# Nanobody substitutions against a rhodanese domain-containing protein

The target is a rhodanese domain-containing protein from Fistulifera solaris.

Target sequence: MMTTRTIQEDAILATPEEIRTLLAKDNTVILDVRGPEEILETGYLKTKRPSEKRPHRWIQLACTRTEASLLELTMDSLFDTKDQPILIHCKSGKRASLAKRVLEKAGYTNVWNAGGWNDVEPFVVKE

Starting nanobody, numbered sequentially along the chain: EVQLVESGGGVVQPGGSLRLSCVASRIISIFDVMAWYRQTPGNQRDWLATIFILDTTAYADSVKGRFTVSRDNAKNTVYLQMNSLRPEDTALYYCRDVSSDYWGQGTLVTVSS

Here is the predicted structure of the unmutated complex.
Amino acid sequence: MMTTRTIQEDAILATPEEIRTLLAKDNTVILDVRGPEEILETGYLKTKRPSEKRPHRWIQLACTRTEASLLELTMDSLFDTKDQPILIHCKSGKRASLAKRVLEKAGYTNVWNAGGWNDVEPFVVKE
Amino acid sequence: EVQLVESGGGVVQPGGSLRLSCVASRIISIFDVMAWYRQTPGNQRDWLATIFILDTTAYADSVKGRFTVSRDNAKNTVYLQMNSLRPEDTALYYCRDVSSDYWGQGTLVTVSS
């Protein structure tokens, strides 16, 4: 039985358990839609794939709350398949909501908004 | 798997220039995040420059204006153009594929006074 999840257009966030499940898959891609300066300030979601002990592929591509044109133009070159698991985050989750909507409208079927840096930071692998 | 090989290091006088190359064993696209670091003995690796999607770049304050990161995706190569070199730039220089977390073995740059 599927767990109940609140569905709101701007607030559909992956739960910590859903994030953990996605990170247990080797082919999950992490899409960070923050700008370079934000990444330099906090670091990034460096993870570890279970079978290879290497990070999941990490892609940076800045979006805003209202503009994801670069993602729209480039998304077919970024991902291997339309059903590849994609975990999106930004600073607070708002930019990631737009990115998720853009990808879903383009036929990507396994796209998840993980929220902001505070939501994903617990999953960072420390060296 | 993915191998990164740096080259172009050497001995140069202060004020001189070098161009480092980093050749990858896989196709590097404009979507991959690549970076340069350097390391002196007994210290952690210092970040220098990153090239992001569509060739957007960022630099550490210590090298801004003197170093330029670029890439040639047709050659699977990332470059670090280093100008106005100083003795404190002496280090082992590494390239890194940040997207997949592979490191090269490094190339030595010596700036002798």

Nothing here is measured in a laboratory: structures and outcomes alike are computed predictions.

## The binder loops around target Pro36 and Trp58

Trial 1. The template, meaning the best design so far, is the starting nanobody. Its CDR2 residue Phe52 rests against target Pro36 and Gln60. What affinity change is expected for Phe52Arg?

Result: A large predicted decrease. No reliable binding arrangement emerges, perhaps because a flexible, charged side chain cannot replace the ring's packing.

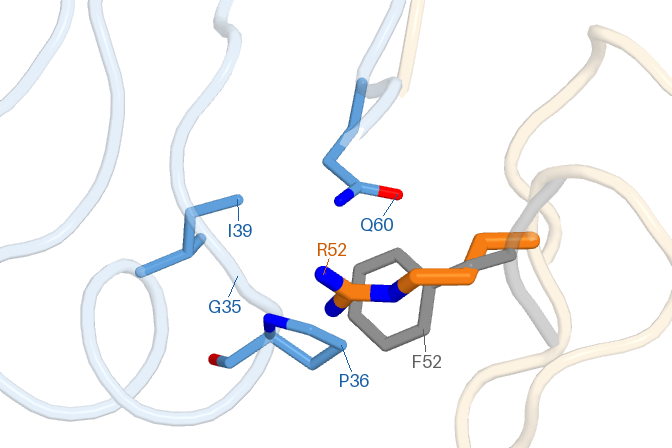
Phe52Arg overlaid on the template's pose, with the old side chain gray, the new one orange, and target Pro36, Ile39 and Gln60 blue. Only one of the repeated predictions is pictured each time, with dashes for its possible hydrogen bonds; the discussion ignores those that don't recur across predictions.

Trial 2. Binder Val33, in CDR1, touches target Trp58. Is Val33Trp favourable for binding?

Result: It is predicted to be neutral, so the template stands. The tryptophan reaches target Ile39 and Tyr44 as well as Trp58, and the nanobody shifts. Binder Phe52 and Leu54 gain contacts while Phe31 and Ile53 lose some, so the changes may cancel.

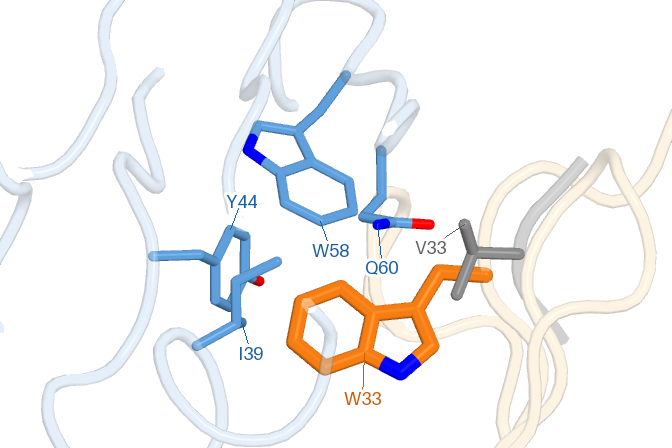
Val33Trp with target Ile39, Tyr44, Trp58 and Gln60.

Trial 3. Binder Ser99, in CDR3, hydrogen-bonds to the backbone of target Trp58 through both its backbone and its hydroxyl. Would Ser99Gly raise or lower binding?

Result: Neither, by prediction, and serine stays. Glycine keeps the bond between backbones, suggesting the hydroxyl is dispensable. Binder Phe52 also trades target Gln60 for Leu40.

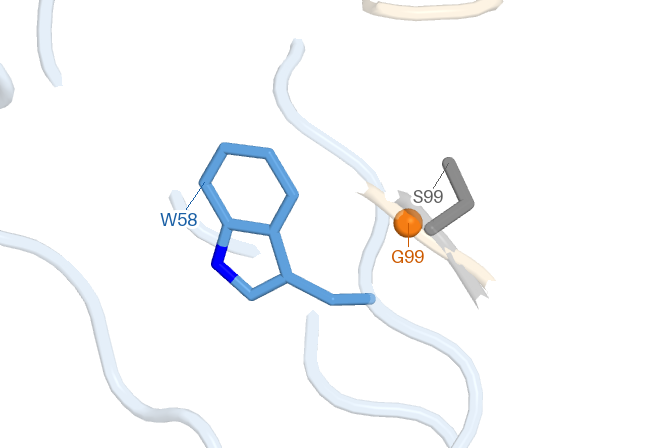
Ser99Gly with target Trp58.

Trial 4. Ser99Pro replaces the same serine bonded to target Trp58. Is there cause to worry about binding?

Result: Yes, binding is predicted to worsen greatly, and the pose is uncertain. Proline lacks an amide hydrogen and constrains the chain, either of which could disrupt the backbone pairing.

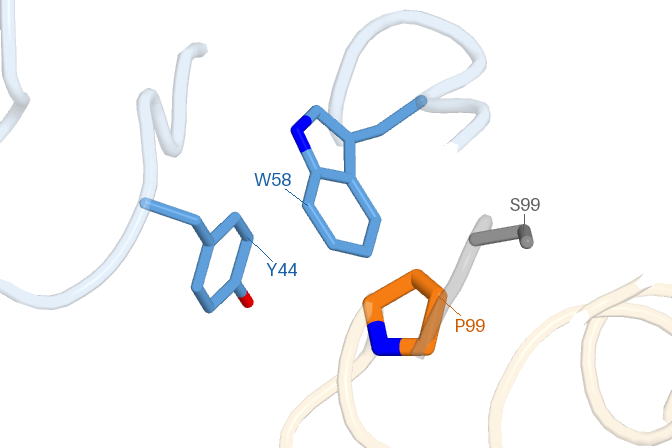
Ser99Pro with target Tyr44 and Trp58.

## The target's Lys46 to Pro55 stretch and its neighbours

Trial 5. Binder Tyr102, in CDR3, lies against target Arg54. Is Tyr102Leu worth pursuing?

Result: No, it is predicted to bind worse, without a dependable pose. A flat ring probably suits the arginine better than a branched aliphatic chain does.

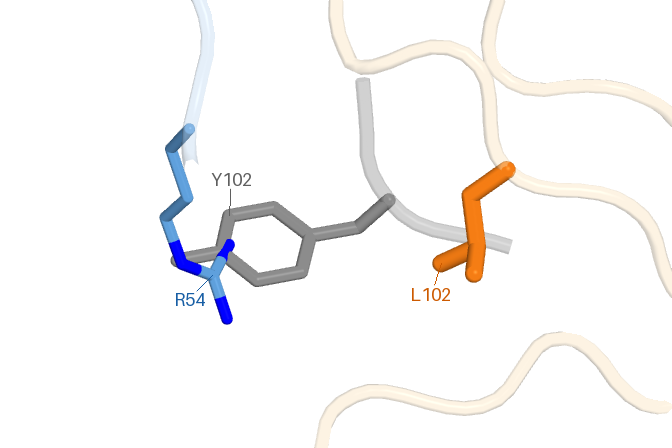
Tyr102Leu with target Arg54.

Trial 6. Phe52Leu replaces the binder ring that meets target Pro36 and Gln60. Does it strengthen or weaken the complex?

Result: It weakens the modelled complex. Leucine's contacts cannot be assigned, but hydrophobic character alone seems insufficient here.

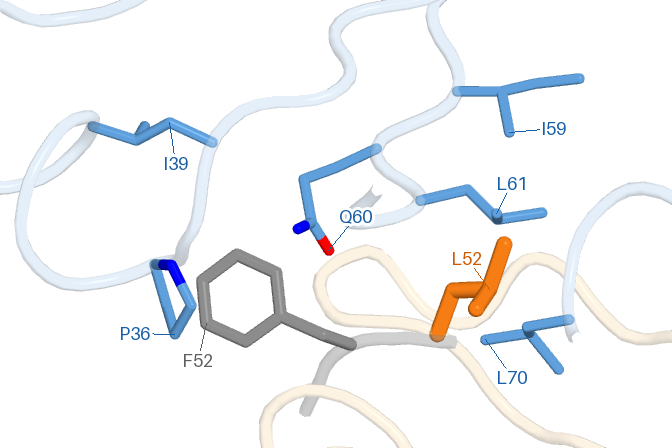
Phe52Leu with target Pro36, Ile39, Gln60 and Leu61.

Trial 7. Binder Asp101 forms a salt bridge with target Lys46, makes a backbone hydrogen bond to Arg54, touches Pro55 and sits near the like-charged Glu127. What affinity change is expected for Asp101Trp?

Result: A predicted decrease, with no settled pose. Losing the salt bridge is a plausible cause, and the added bulk may contribute.

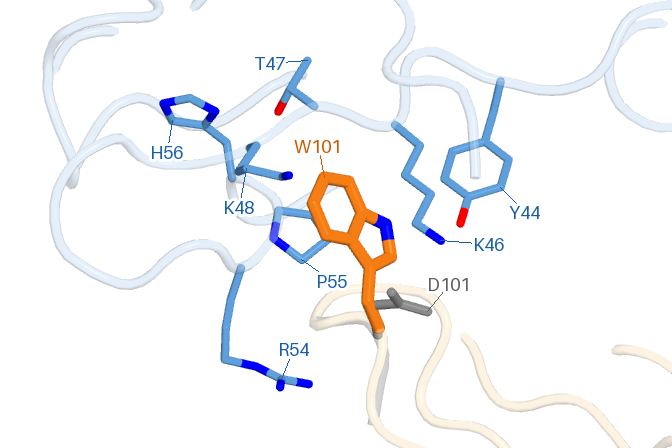
Asp101Trp overlaid on the template's pose, with target Tyr44, Lys46, Arg54 and Pro55.

Trial 8. Ser99Phe puts a ring where the binder's serine bonds to the backbone of target Trp58. Is this favourable?

Result: No, the prediction is strongly unfavourable, and the nanobody cannot be placed with confidence. With the two backbones so close, there may be no room for a ring.

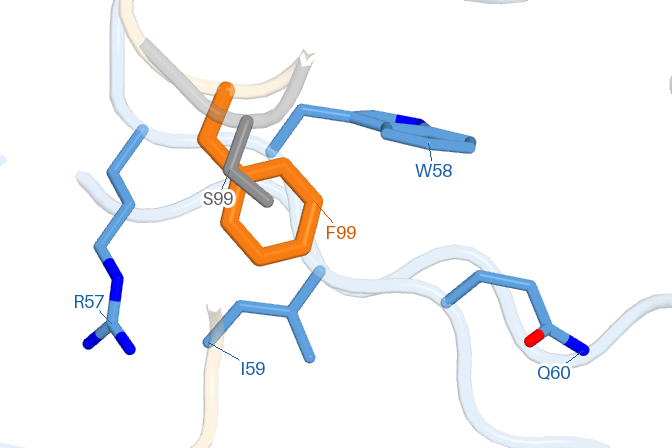
Ser99Phe overlaid on the template's pose, with target Arg57, Trp58, Ile59 and Gln60.

Trial 9. Asp101Gln swaps the binder's partner for target Lys46 for a neutral amide. Would it raise or lower binding?

Result: Lower it, according to the prediction, leaving the contacts unresolved. Since both glutamine and tryptophan do worse, the negative charge probably matters, despite nearby target Glu127.

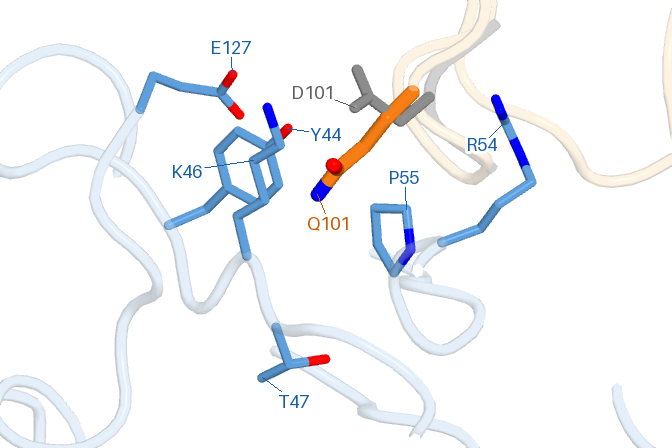
Asp101Gln overlaid on the template's pose, with target Lys46, Arg54, Pro55 and Glu127.

## The target strand at Trp58

Trial 10. Val33Tyr replaces the binder valine touching target Trp58. Should we be concerned for binding?

Result: Yes, predicted binding is far worse, and no trustworthy pose appears. Size alone cannot be the reason, because the larger tryptophan is tolerated. The contacts do not explain the difference.

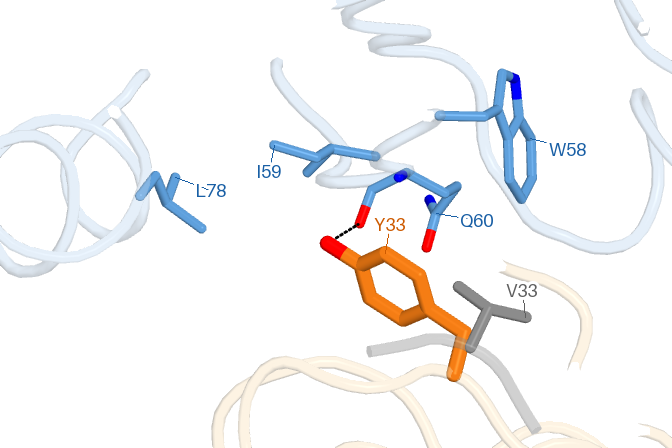
Val33Tyr with target Trp58, Ile59, Gln60 and Leu78.

Trial 11. Ser99His exchanges the binder hydroxyl bonded to target Trp58 for a polar ring. Is it worth pursuing?

Result: No, it is expected to bind much worse. Its placement is uncertain, but the parallel with phenylalanine suggests that even a ring able to hydrogen-bond fits poorly.

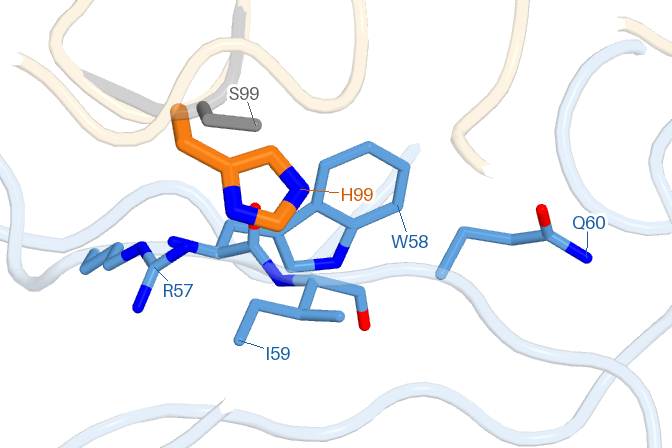
Ser99His overlaid on the template's pose, with target Arg57, Trp58, Ile59 and Gln60.

Trial 12. Ser99Val gives that same partner of target Trp58 a small, branched side chain. Does it strengthen or weaken the complex?

Result: It weakens the predicted complex, though less than the rings do, and gives no reliable pose. Glycine also lacks the hydroxyl yet is tolerated, so branching beside the backbone is the likelier problem.

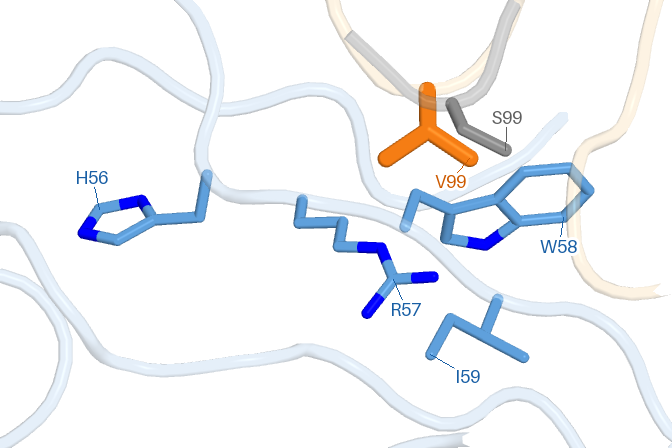
Ser99Val overlaid on the template's pose, with target His56, Arg57, Trp58 and Ile59.

## CDR2 against target Gln60, Leu61 and Leu70

Trial 13. The template is still the starting nanobody, with Phe52 against target Pro36 and Gln60. What affinity change is expected for Phe52Pro?

Result: A large computed decrease, with the binding geometry undetermined. Proline removes the aromatic surface, as arginine and leucine do, and may also distort the loop.

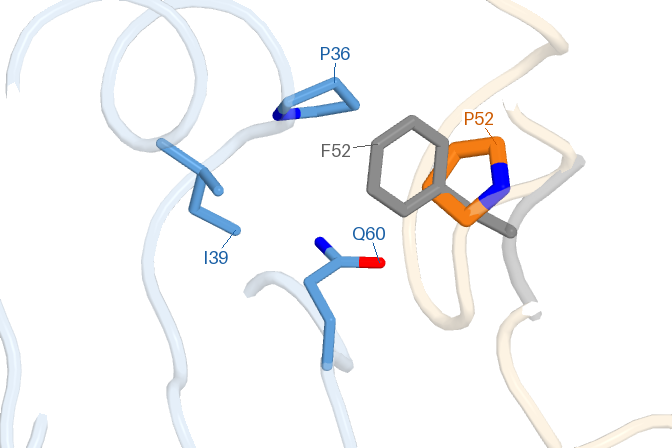
Phe52Pro overlaid on the template's pose, with target Pro36, Ile39 and Gln60.

Trial 14. Binder Leu54 nestles against Leu70 in a target helix. Is Leu54Phe a favourable change?

Result: No, it is predicted to be very unfavourable, and no convincing arrangement is found. The larger, stiffer ring may not fit, though one substitution cannot establish that.

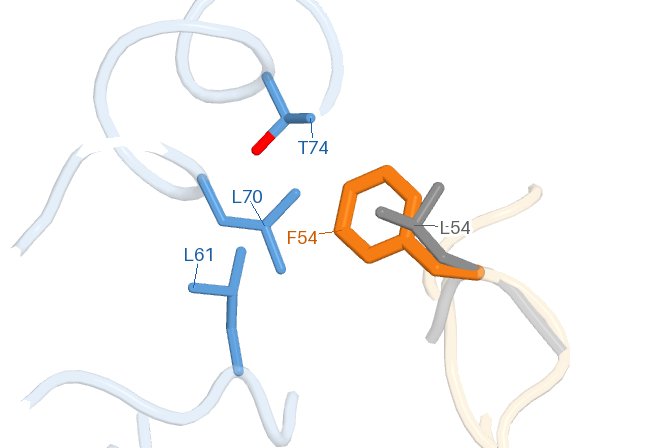
Leu54Phe overlaid on the template's pose, with target Leu61, Leu70 and Thr74.

Trial 15. Binder Ile53 contacts Leu61 on the target strand. Would Ile53Thr raise or lower binding?

Result: Raise it, by a large predicted margin, and this variant becomes the template. Threonine still touches target Leu61 and adds hydrogen bonds to Gln60 through its backbone and side chain. It probably helps by keeping a branched shape while offering a hydroxyl to the glutamine's amide.

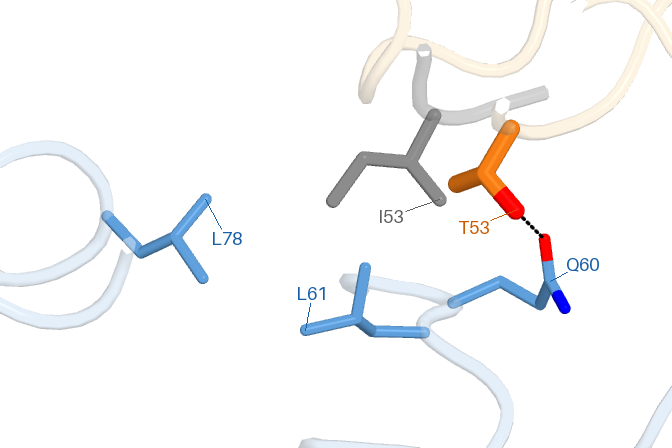
Ile53Thr with target Gln60, Leu61 and Leu78.

## CDR3 along target Arg54 to Trp58

Trial 16. In the template carrying Ile53Thr, Ser99 still bonds to the backbone of target Trp58. Is Ser99Asn a reason to worry?

Result: No, it is predicted to enhance binding, and the template becomes Ile53Thr/Ser99Asn. Asparagine makes the same kinds of hydrogen bond as serine, so the contacts alone do not explain the gain. Its amide may reach the target backbone with better geometry, without a ring or a branch beside its own backbone.

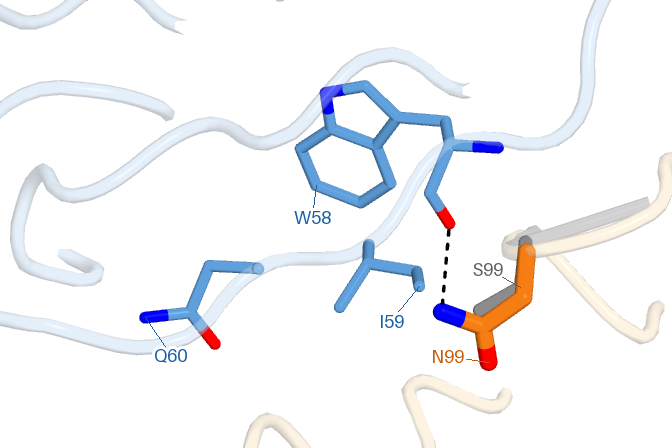
Ser99Asn with target Trp58, Ile59 and Gln60.

Trial 17. In this template, binder Ser100 only grazes target Arg54. Is Ser100Tyr worth pursuing?

Result: Yes, it is predicted to bind better, and it joins the template. Tyrosine lies against target Arg57 and hydrogen-bonds to it, so its longer reach probably puts a little-used position to work.

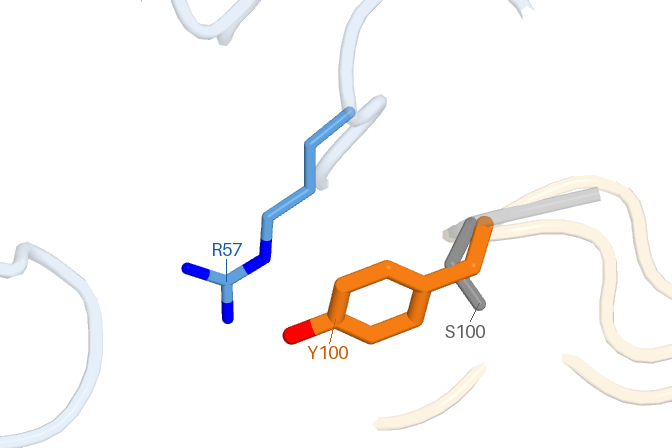
Ser100Tyr with target Arg57.

Trial 18. Binder Tyr102 now both rests on target Arg54 and hydrogen-bonds to it. Does Tyr102Phe strengthen or weaken the complex?

Result: It does neither in the prediction, so tyrosine stays. Phenylalanine loses the hydrogen bond but keeps the packing. Together with the leucine result in the earlier template, this suggests the ring matters more than the hydroxyl.

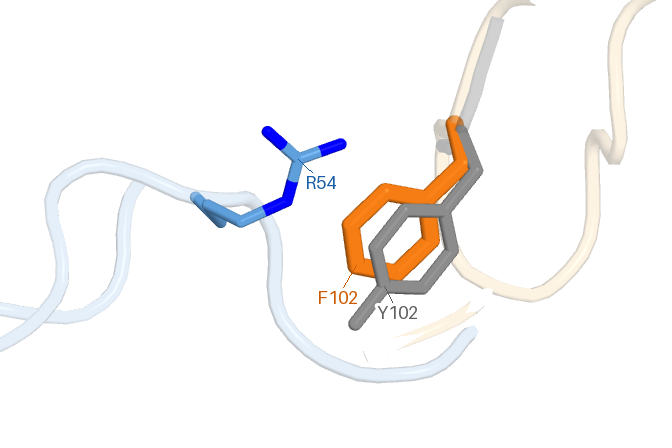
Tyr102Phe with target Arg54.

## The whole interface

The best design is Ile53Thr/Ser99Asn/Ser100Tyr, predicted to bind far better than the starting nanobody, with a confidently modelled interface.

Final sequence: EVQLVESGGGVVQPGGSLRLSCVASRIISIFDVMAWYRQTPGNQRDWLATIFTLDTTAYADSVKGRFTVSRDNAKNTVYLQMNSLRPEDTALYYCRDVNYDYWGQGTLVTVSS

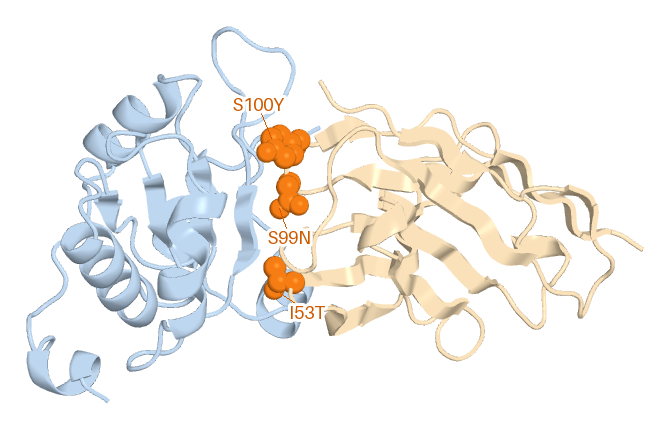
The final complex, with the target pale blue, the binder pale orange and the Ile53Thr/Ser99Asn/Ser100Tyr side chains as orange spheres.

The predictions favour a binder that hydrogen-bonds to the target strand and packs around it. Threonine at binder position 53, bonding to target Gln60, gives the largest gain. Binder position 99 pairs with the backbone of target Trp58 and does best with asparagine, while serine and glycine are acceptable. Avoid proline, valine, phenylalanine and histidine there.

For nonpolar packing, the predictions favour binder Phe52 against target Pro36, Ile39 and Leu40, binder Leu54 against target Leu70, and binder Val33 against target Trp58. Avoid arginine, leucine or proline at 52, phenylalanine at 54 and tyrosine at 33, where tryptophan brings no gain. Binder Phe31, Trp47, Thr56, Ala58, Arg96 and Val98 also make contacts but are untested.

Along the target's positively charged loop, the predictions favour tyrosine at binder position 100 for target Arg57, aspartate at 101 for target Lys46, and tyrosine or phenylalanine at 102 for target Arg54. Avoid giving up the charge at 101 or the ring at 102.